Biochemist: The target is a phage tail assembly chaperone-like domain-containing protein.

Target sequence: MNHQSIYSLYPNVVCIDGNDSDAVATDADGNVVAWDASDVSTKETELVTAKNLSELRKERNRLLTETDHWVLSDTADVTSAQTTYRQALRDITSSATSLNDVSWPDKP

Starting minibinder: SPAEEAIRLGRKAVGYARFLLSELAASDDPEERESIKSKLRNVLKKLEKNGLDAVFPEAAEAIKEAIQ

Backbone model:
């Protein structure tokens, strides 16, 4: 179980001891904060999905940045291959959800 | 013609700006947001340098709003 799911759903929690069904969440006054296992499980899936997409987007944006000069400089016209590559990068989240399932376009 | 090619390149720059605006709206990371804004400033400079802000006024205005 990811403790971050409990922190996200219960913002008054300041520490969590234990794992899974044994986890005990505590507020700043030392009071136990009861948490719902179903809600925490749903939040965990949401957080993992968001984290995977965030990592994919960051790598995609890094690759795009390497090619920004194709579009923003005053040099020669951008090629069709370069345009296709950049568009495939922009659309990468349409076909992938994480770095583990991505197929990167070939850089021209 | 040179004018047609400039507008074509401007359209590609506007497409990139729309992507960046979408990424900015989705980001809550301050460093990522500032990096995106910096790129949007560069796109706006490119459009203004070539007079393309008058050709794509809605895009130019959206960029200006986002980078304030």
């Amino acid at each position: 179980m990811n403790h971050q799911s409990i922190y996200s759903l219960y913002p008054n929690v300041v520490c969590i001891d234990g794992n899974d069904s044994d986890a005990v969440a505590t507020d700043a006054d030392g009071n136990v904060v009861a948490w719902d296992a179903s809600d925490v499980s749903t939040k965990e899936t949401e957080l993992v999905t968001a984290k995977n997409l965030s990592e994919l987007r960051k790598e995609r944006n890094r690759l795009l940045t390497e090619t920004d000069h194709w579009v923003l400089s005053d040099t020669a016209d951008v090629t069709s291959a370069q345009t296709t590559y950049r568009q495939a990068l922009r659309d990468i989240t349409s076909s992938a959800t994480s770095l583990n399932d991505v197929s990167w376009p070939d850089k021209p | 013609s040179p004018a047609e090619e400039a507008i074509r390149l401007g359209r590609k720059a506007v497409g990139y700006a729309r992507f960046l605006l979408s990424e900015l709206a989705a980001s809550d990371d301050p460093e990522e947001r500032e990096s995106i804004k910096s790129k949007l400033r560069n796109v706006l400079k490119k459009l203004e340098k070539n007079g393309l802000d008058a050709v794509f006024p809605e895009a130019a205005e959206a960029i200006k709003e986002a980078i304030q």

Structural biologist: The structures and binding effects here are all predictions, and experiments might show something different.

Biochemist: What do the binder mutations Y16E, D29W and E32P do?

Structural biologist: The predicted effect is strongly negative, with no reliable pose. Originally, Tyr16 in helix 1 packs against and hydrogen-bonds to the target's Asp68, which glutamate would probably repel. Proline removes Glu32's salt bridge to target Arg57 and may distort helix 2. The loop residue Asp29 only grazes target Lys58.

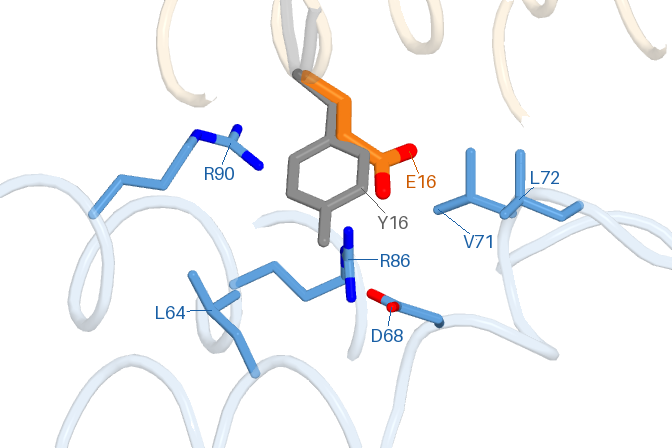
Y16E overlaid on the earlier pose near target Asp68 and Arg86, with the old side chain gray, the new orange and target residues blue. The close-ups each come from a single predicted structure, whose polar contacts are dashed; the text goes by what most predictions agree on, which may be fewer bonds.

Biochemist: How about Y16I with K46F?

Structural biologist: That ranks far lower, and its placement is uncertain. Lys46 in helix 2 rests on the target's Leu72, hydrogen-bonds to the Ser73 backbone and pairs with Asp74. Neither new side chain can make the polar contacts of the one it replaces.

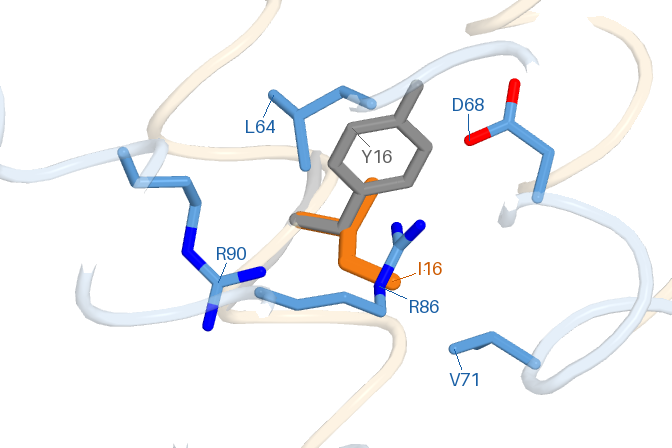
Y16I overlaid on the earlier pose near target Leu64, Asp68 and Val71.

Biochemist: And E5Q, A13I and Y16F, all in helix 1?

Structural biologist: The design is predicted to bind more weakly, without a dependable pose. Glutamine should ease Glu5's repulsion from target Asp77, but phenylalanine lacks Tyr16's hydroxyl, and isoleucine adds bulk where Ala13 brushes target Val71. Their effects can't be separated.

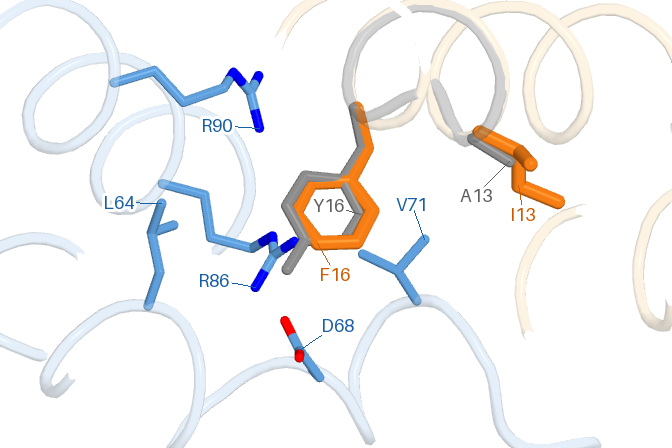
Y16F and A13I overlaid on the earlier pose near target Asp68 and Val71.

Biochemist: What happens with E5R, E23S and E32F?

Structural biologist: They are predicted to destabilize the complex greatly, leaving the pose unresolved. Glu23 in helix 1 forms salt bridges with the target's Arg57 and Arg60 and a hydrogen bond with Asn61. Removing both it and Glu32 from that basic patch plausibly outweighs any attraction between the new Arg5 and target Asp77.

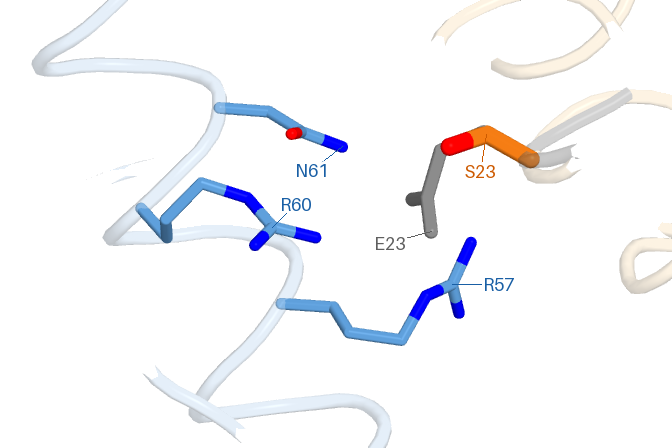
E23S overlaid on the earlier pose near target Arg57, Arg60 and Asn61.

Biochemist: What about K46L and K49T in helix 2?

Structural biologist: The pair ranks lower, with no trustworthy pose. Both lysines form salt bridges with Asp74 in a target loop, which neither leucine nor threonine can replace.

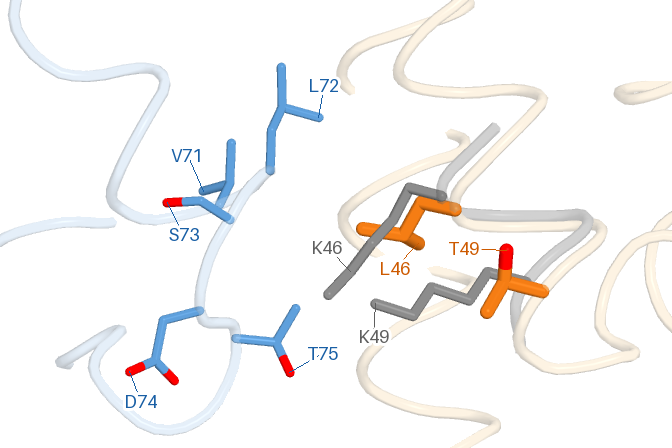
K46L and K49T near target Leu72, Ser73 and Asp74.

Biochemist: And K12T, N42Y and K49Y?

Structural biologist: They are predicted to be roughly neutral, so the start remains the incumbent. The binder docks differently: position 12 in helix 1 trades a hydrogen bond to target Thr83 for a graze of Leu72. Neither tyrosine finds a steady partner, whereas Asn42 brushed target Leu72 and Lys49 paired with Asp74. The contacts don't explain the tie.

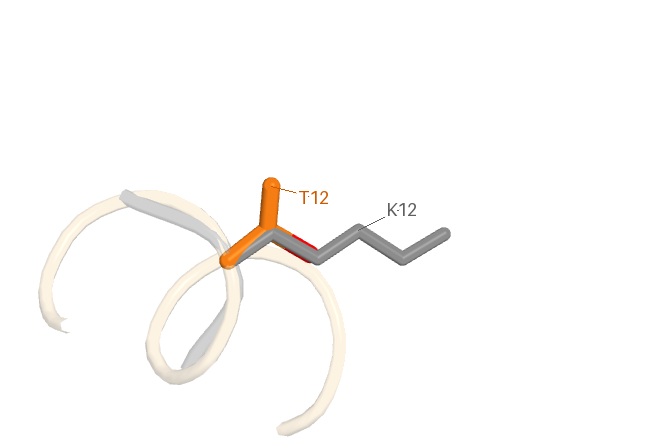
K12T with the old binder overlaid on the new pose, and no target residue near enough to draw.

Biochemist: How do F19Q and K39S fare?

Structural biologist: The predicted effect is negative, and the docking is uncertain. Phe19 in helix 1 lies against the target's Leu64, Arg60 and Arg90, whose aliphatic stretches probably suit a ring better than an amide. Serine may also be too short to keep Lys39's hydrogen bond from helix 2 to target Thr65.

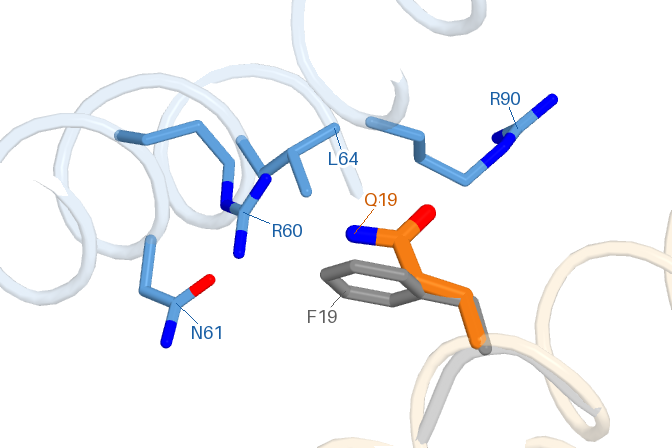
F19Q overlaid on the earlier pose near target Arg60, Leu64 and Arg90.

Biochemist: What about A26E, S27T and K39N?

Structural biologist: This design is predicted to bind much more tightly and becomes the incumbent. Ala26, ending helix 1, and Ser27, in the loop, had no steady contacts. Now Glu26 grazes target Arg57 and Thr27 hydrogen-bonds to it, while Asn39 keeps the bond to Thr65. The binder's Val43 gains packing on target Leu72, though Lys12 loses its bond to Thr83. Fuller engagement of Arg57 may help, but no mutation can be credited alone.

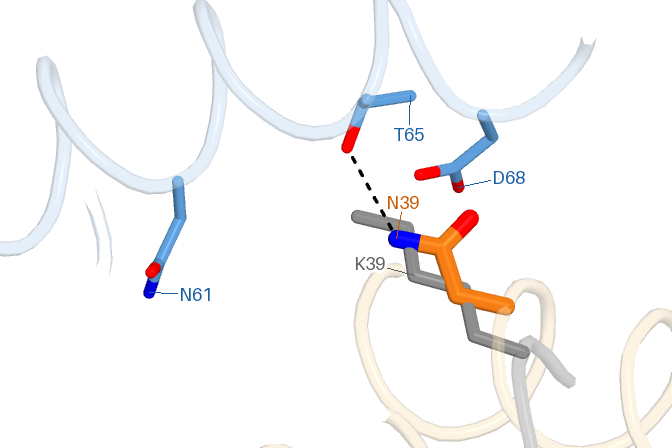
K39N near target Asn61, Thr65 and Asp68.

Biochemist: With those carried forward, what do A3Y and K12L do?

Structural biologist: They are predicted to be beneficial, and both join the incumbent. Lys12 was resting on target Val78, whereas Leu12 packs against Thr83, where a nonpolar side chain may fit more comfortably. Position 3, early in helix 1, makes no steady contact either way, so its share is unclear.

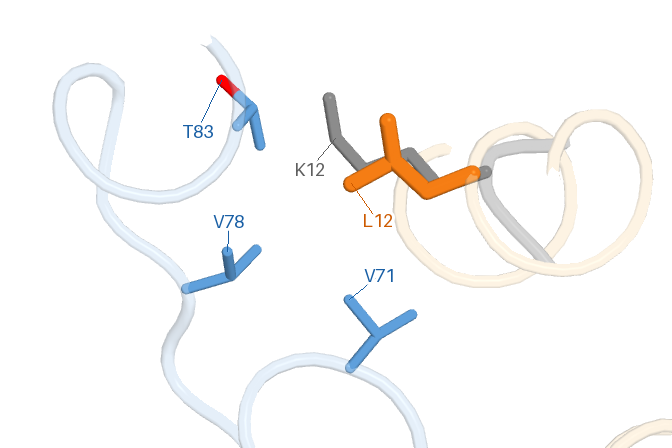
K12L near target Val71, Val78 and Thr83.

Biochemist: And P2A, E26D and K46Y?

Structural biologist: That ranks far below the incumbent. The binder relocates, with Tyr46 on the target's Val14 and Ala28 instead of Leu72 and Ser73. Asp26 loses the light touch on target Arg57, and position 2 stays out of contact. Losing Lys46's hold may favor the move.

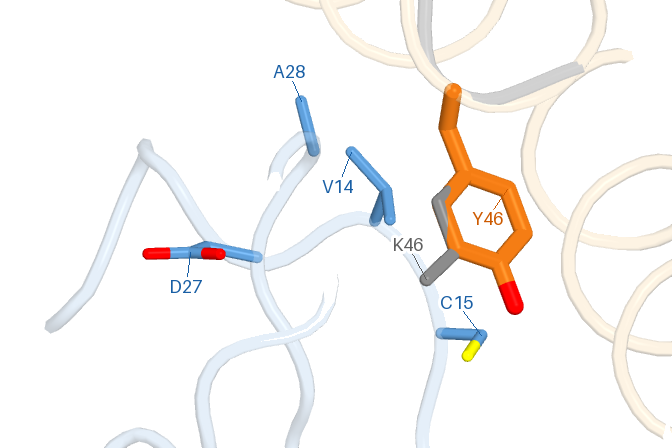
K46Y near target Val14 and Ala28, with the old binder overlaid on the new pose.

Biochemist: What about L9M, F19W and E23Q in helix 1?

Structural biologist: The predicted effect is strongly negative, and the binder sits elsewhere. Leu9 skimmed the target's Val71, Ala76 and Val78, while Met9 meets Cys15 and Asp17. Trp19 lands on target Gln4, and Gln23 has no steady partner. Extra bulk at 19 and lost charge at 23 could each unsettle the original site.

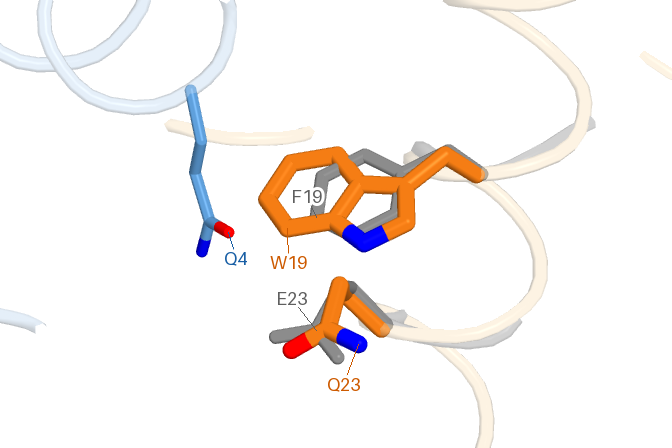
F19W and E23Q with target Gln4 drawn and the old binder overlaid on the new pose.

Biochemist: How about T27A with N39K?

Structural biologist: It is predicted to bind much more weakly. Ala27 cannot hydrogen-bond to target Arg57, though Lys39 still bonds to Thr65. The binder's Leu12, Glu32 and Val43 also lose their packing on target Thr83, Lys58 and Leu72, respectively. Glu26 remains, so it apparently cannot sustain the earlier gain alone.

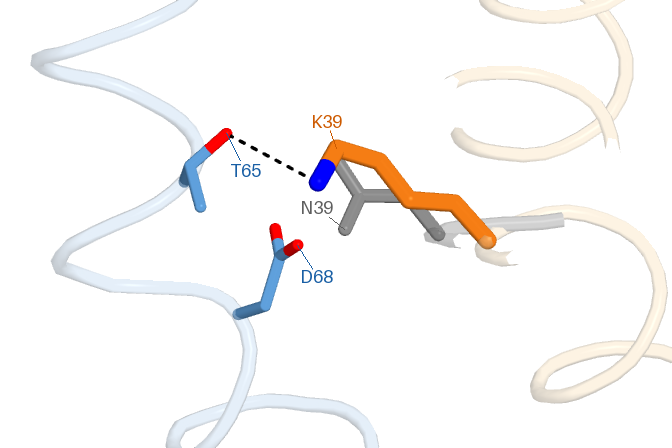
N39K near target Thr65 and Asp68.

Biochemist: And Y16H with K46E?

Structural biologist: It ranks about level, and the incumbent stays. His16 gives up target Asp68 but packs against Leu64 and Arg90 and hydrogen-bonds to Arg86 and Arg90. Glu46 keeps the packing on target Leu72 without the Ser73 bond. The binder's Val43 leaves Leu72, and Glu5 is no longer close to target Asp77. Gains and losses may cancel.

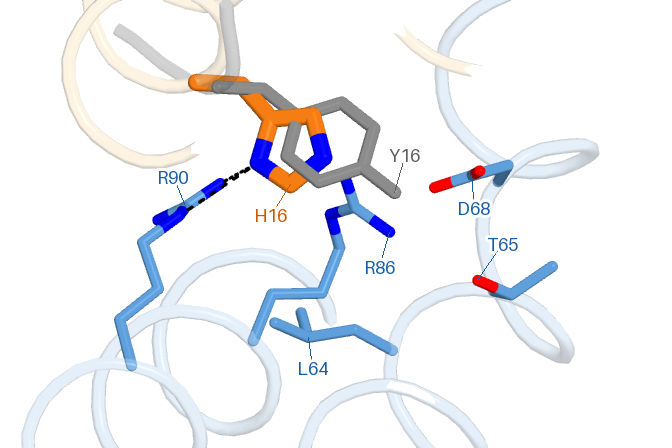
Y16H near target Leu64, Asp68, Arg86 and Arg90.

Biochemist: What do E23V and N39Q do?

Structural biologist: They are predicted to be highly deleterious, and no convincing pose emerges. Valine cannot reproduce Glu23's bonds to the target's Arg57, Arg60 and Asn61. Glutamine keeps Asn39's amide, but its length may suit target Thr65 less well.

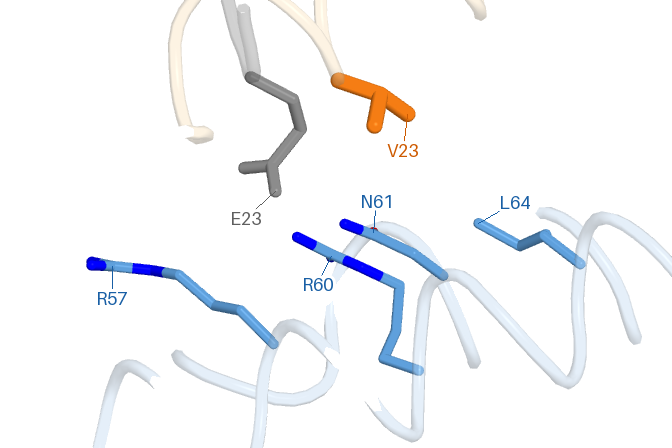
E23V near target Arg57, Arg60 and Asn61.

Biochemist: What about E32L and V43I in helix 2?

Structural biologist: The design ranks much lower, and the binder shifts. Position 32 moves from target Lys58 to Leu64, which the binder's Phe19 no longer packs against. Ile43 loses target Leu72, and Leu12 loses Thr83. The new leucine may pull the helices out of register.

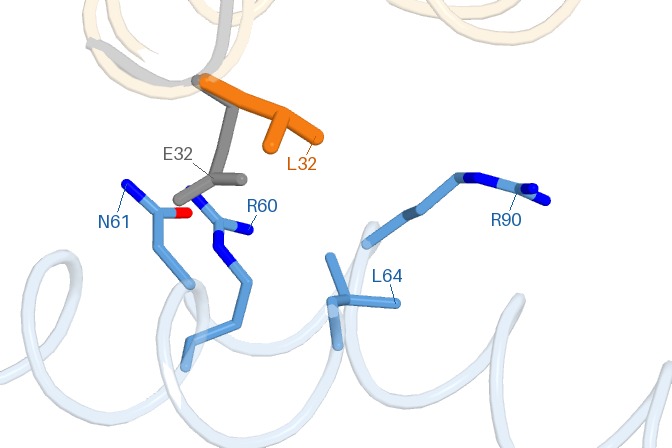
E32L near target Arg60 and Leu64, with the old binder overlaid on the new pose.

Biochemist: And L9M, E23Q and E32F?

Structural biologist: The predicted effect is strongly negative, with the placement in doubt. Leu9 makes only light contacts, so the likelier cause is removing Glu23 from the target's arginines and Glu32 from beside Lys58. Position 23 again loses its charge, though never in isolation.

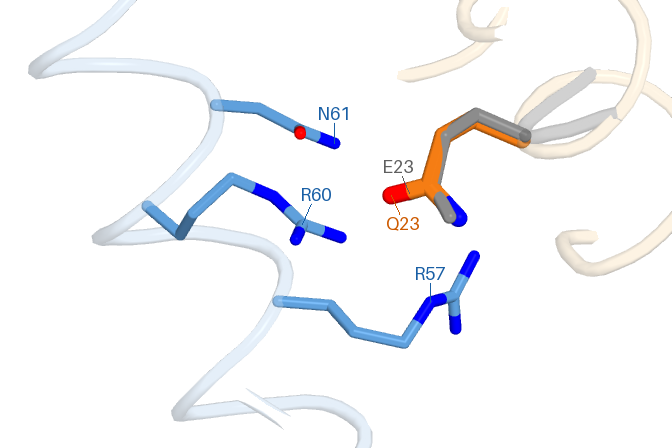
E23Q overlaid on the earlier pose near target Arg57, Arg60 and Asn61.

Biochemist: How do E23D, E26Y and N42S fare?

Structural biologist: They are predicted to destabilize the complex. Asp23 retains the bonds to the target's Arg57, Arg60 and Asn61, and both it and Tyr26 add backbone hydrogen bonds to Arg57. Ser42 grazes target Leu72 as Asn42 did. The binder's Leu12 loses target Thr83, perhaps because the shorter acid tilts helix 1, but the contacts explain the decline only partly.

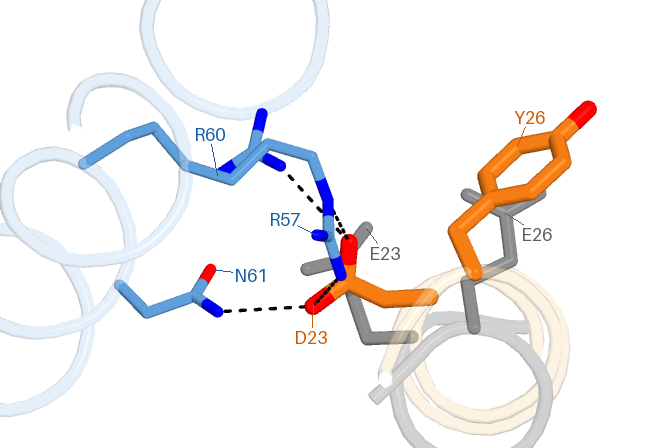
E23D and E26Y near target Arg57, Arg60 and Asn61.

Biochemist: What about Y16R, F19Y and E32D?

Structural biologist: That ranks far lower, without a credible pose. Arg16 could pair with target Asp68 but would sit near Arg86 and Arg90. Tyr19 adds a hydroxyl where Phe19 packs, and Asp32 has less reach toward target Lys58. Any of these could contribute.

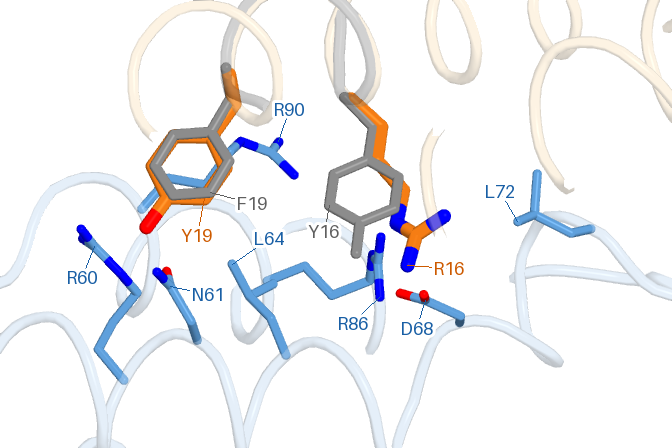
Y16R and F19Y overlaid on the earlier pose near target Leu64, Asp68, Arg86 and Arg90.

Biochemist: And Y16F with N39R?

Structural biologist: The design is predicted to bind far more weakly. Phe16 packs on the target's Leu64 and Asp68 but loses the hydrogen bond. Arg39 keeps the bond to target Thr65, packs against it and adds a salt bridge to Asp68, while the binder's Val43 leaves Leu72. The new bridge apparently doesn't compensate for those losses.

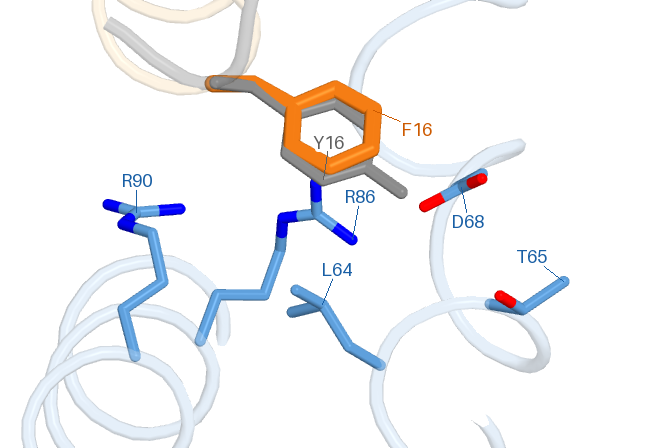
Y16F near target Leu64, Thr65 and Asp68.

Biochemist: Which design is best overall?

Structural biologist: The one carrying A3Y, K12L, A26E, S27T and K39N, which ranks far above the start and has a confidently predicted interface.

Final sequence: SPYEEAIRLGRLAVGYARFLLSELAETDDPEERESIKSNLRNVLKKLEKNGLDAVFPEAAEAIKEAIQ

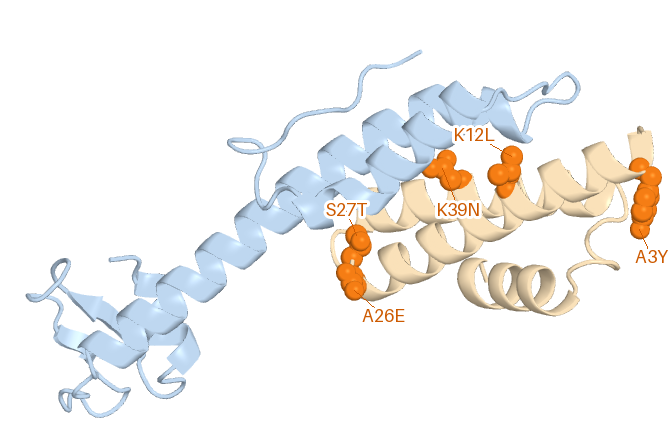
The final complex, with the target pale blue, the binder pale orange and side chains changed from the start as orange spheres.

Biochemist: What does this target want from a binder?

Structural biologist: The predictions favor glutamate at binder position 23 facing the target's Arg57, Arg60 and Asn61, supported by Thr27 at Arg57 and Glu32 at Lys58. They favor phenylalanine at 19 against target Leu64 and the neighboring arginines, and a hydrogen-bonding ring at 16: tyrosine for Asp68, or possibly histidine for Arg86 and Arg90.

Elsewhere they prefer a short amide at 39 for target Thr65, leucine at 12 on Thr83 and valine at 43 on Leu72. Lysines at 46 and 49 suit the target's Leu72 to Asp74 stretch, although each is replaced in a design that ties.

They disfavor designs that remove the charge at 23, replace Phe19 or Glu32, lengthen residue 39, or put a purely nonpolar side chain at 16 or 46. Since the mutations always come in groups, each of these preferences is an inference.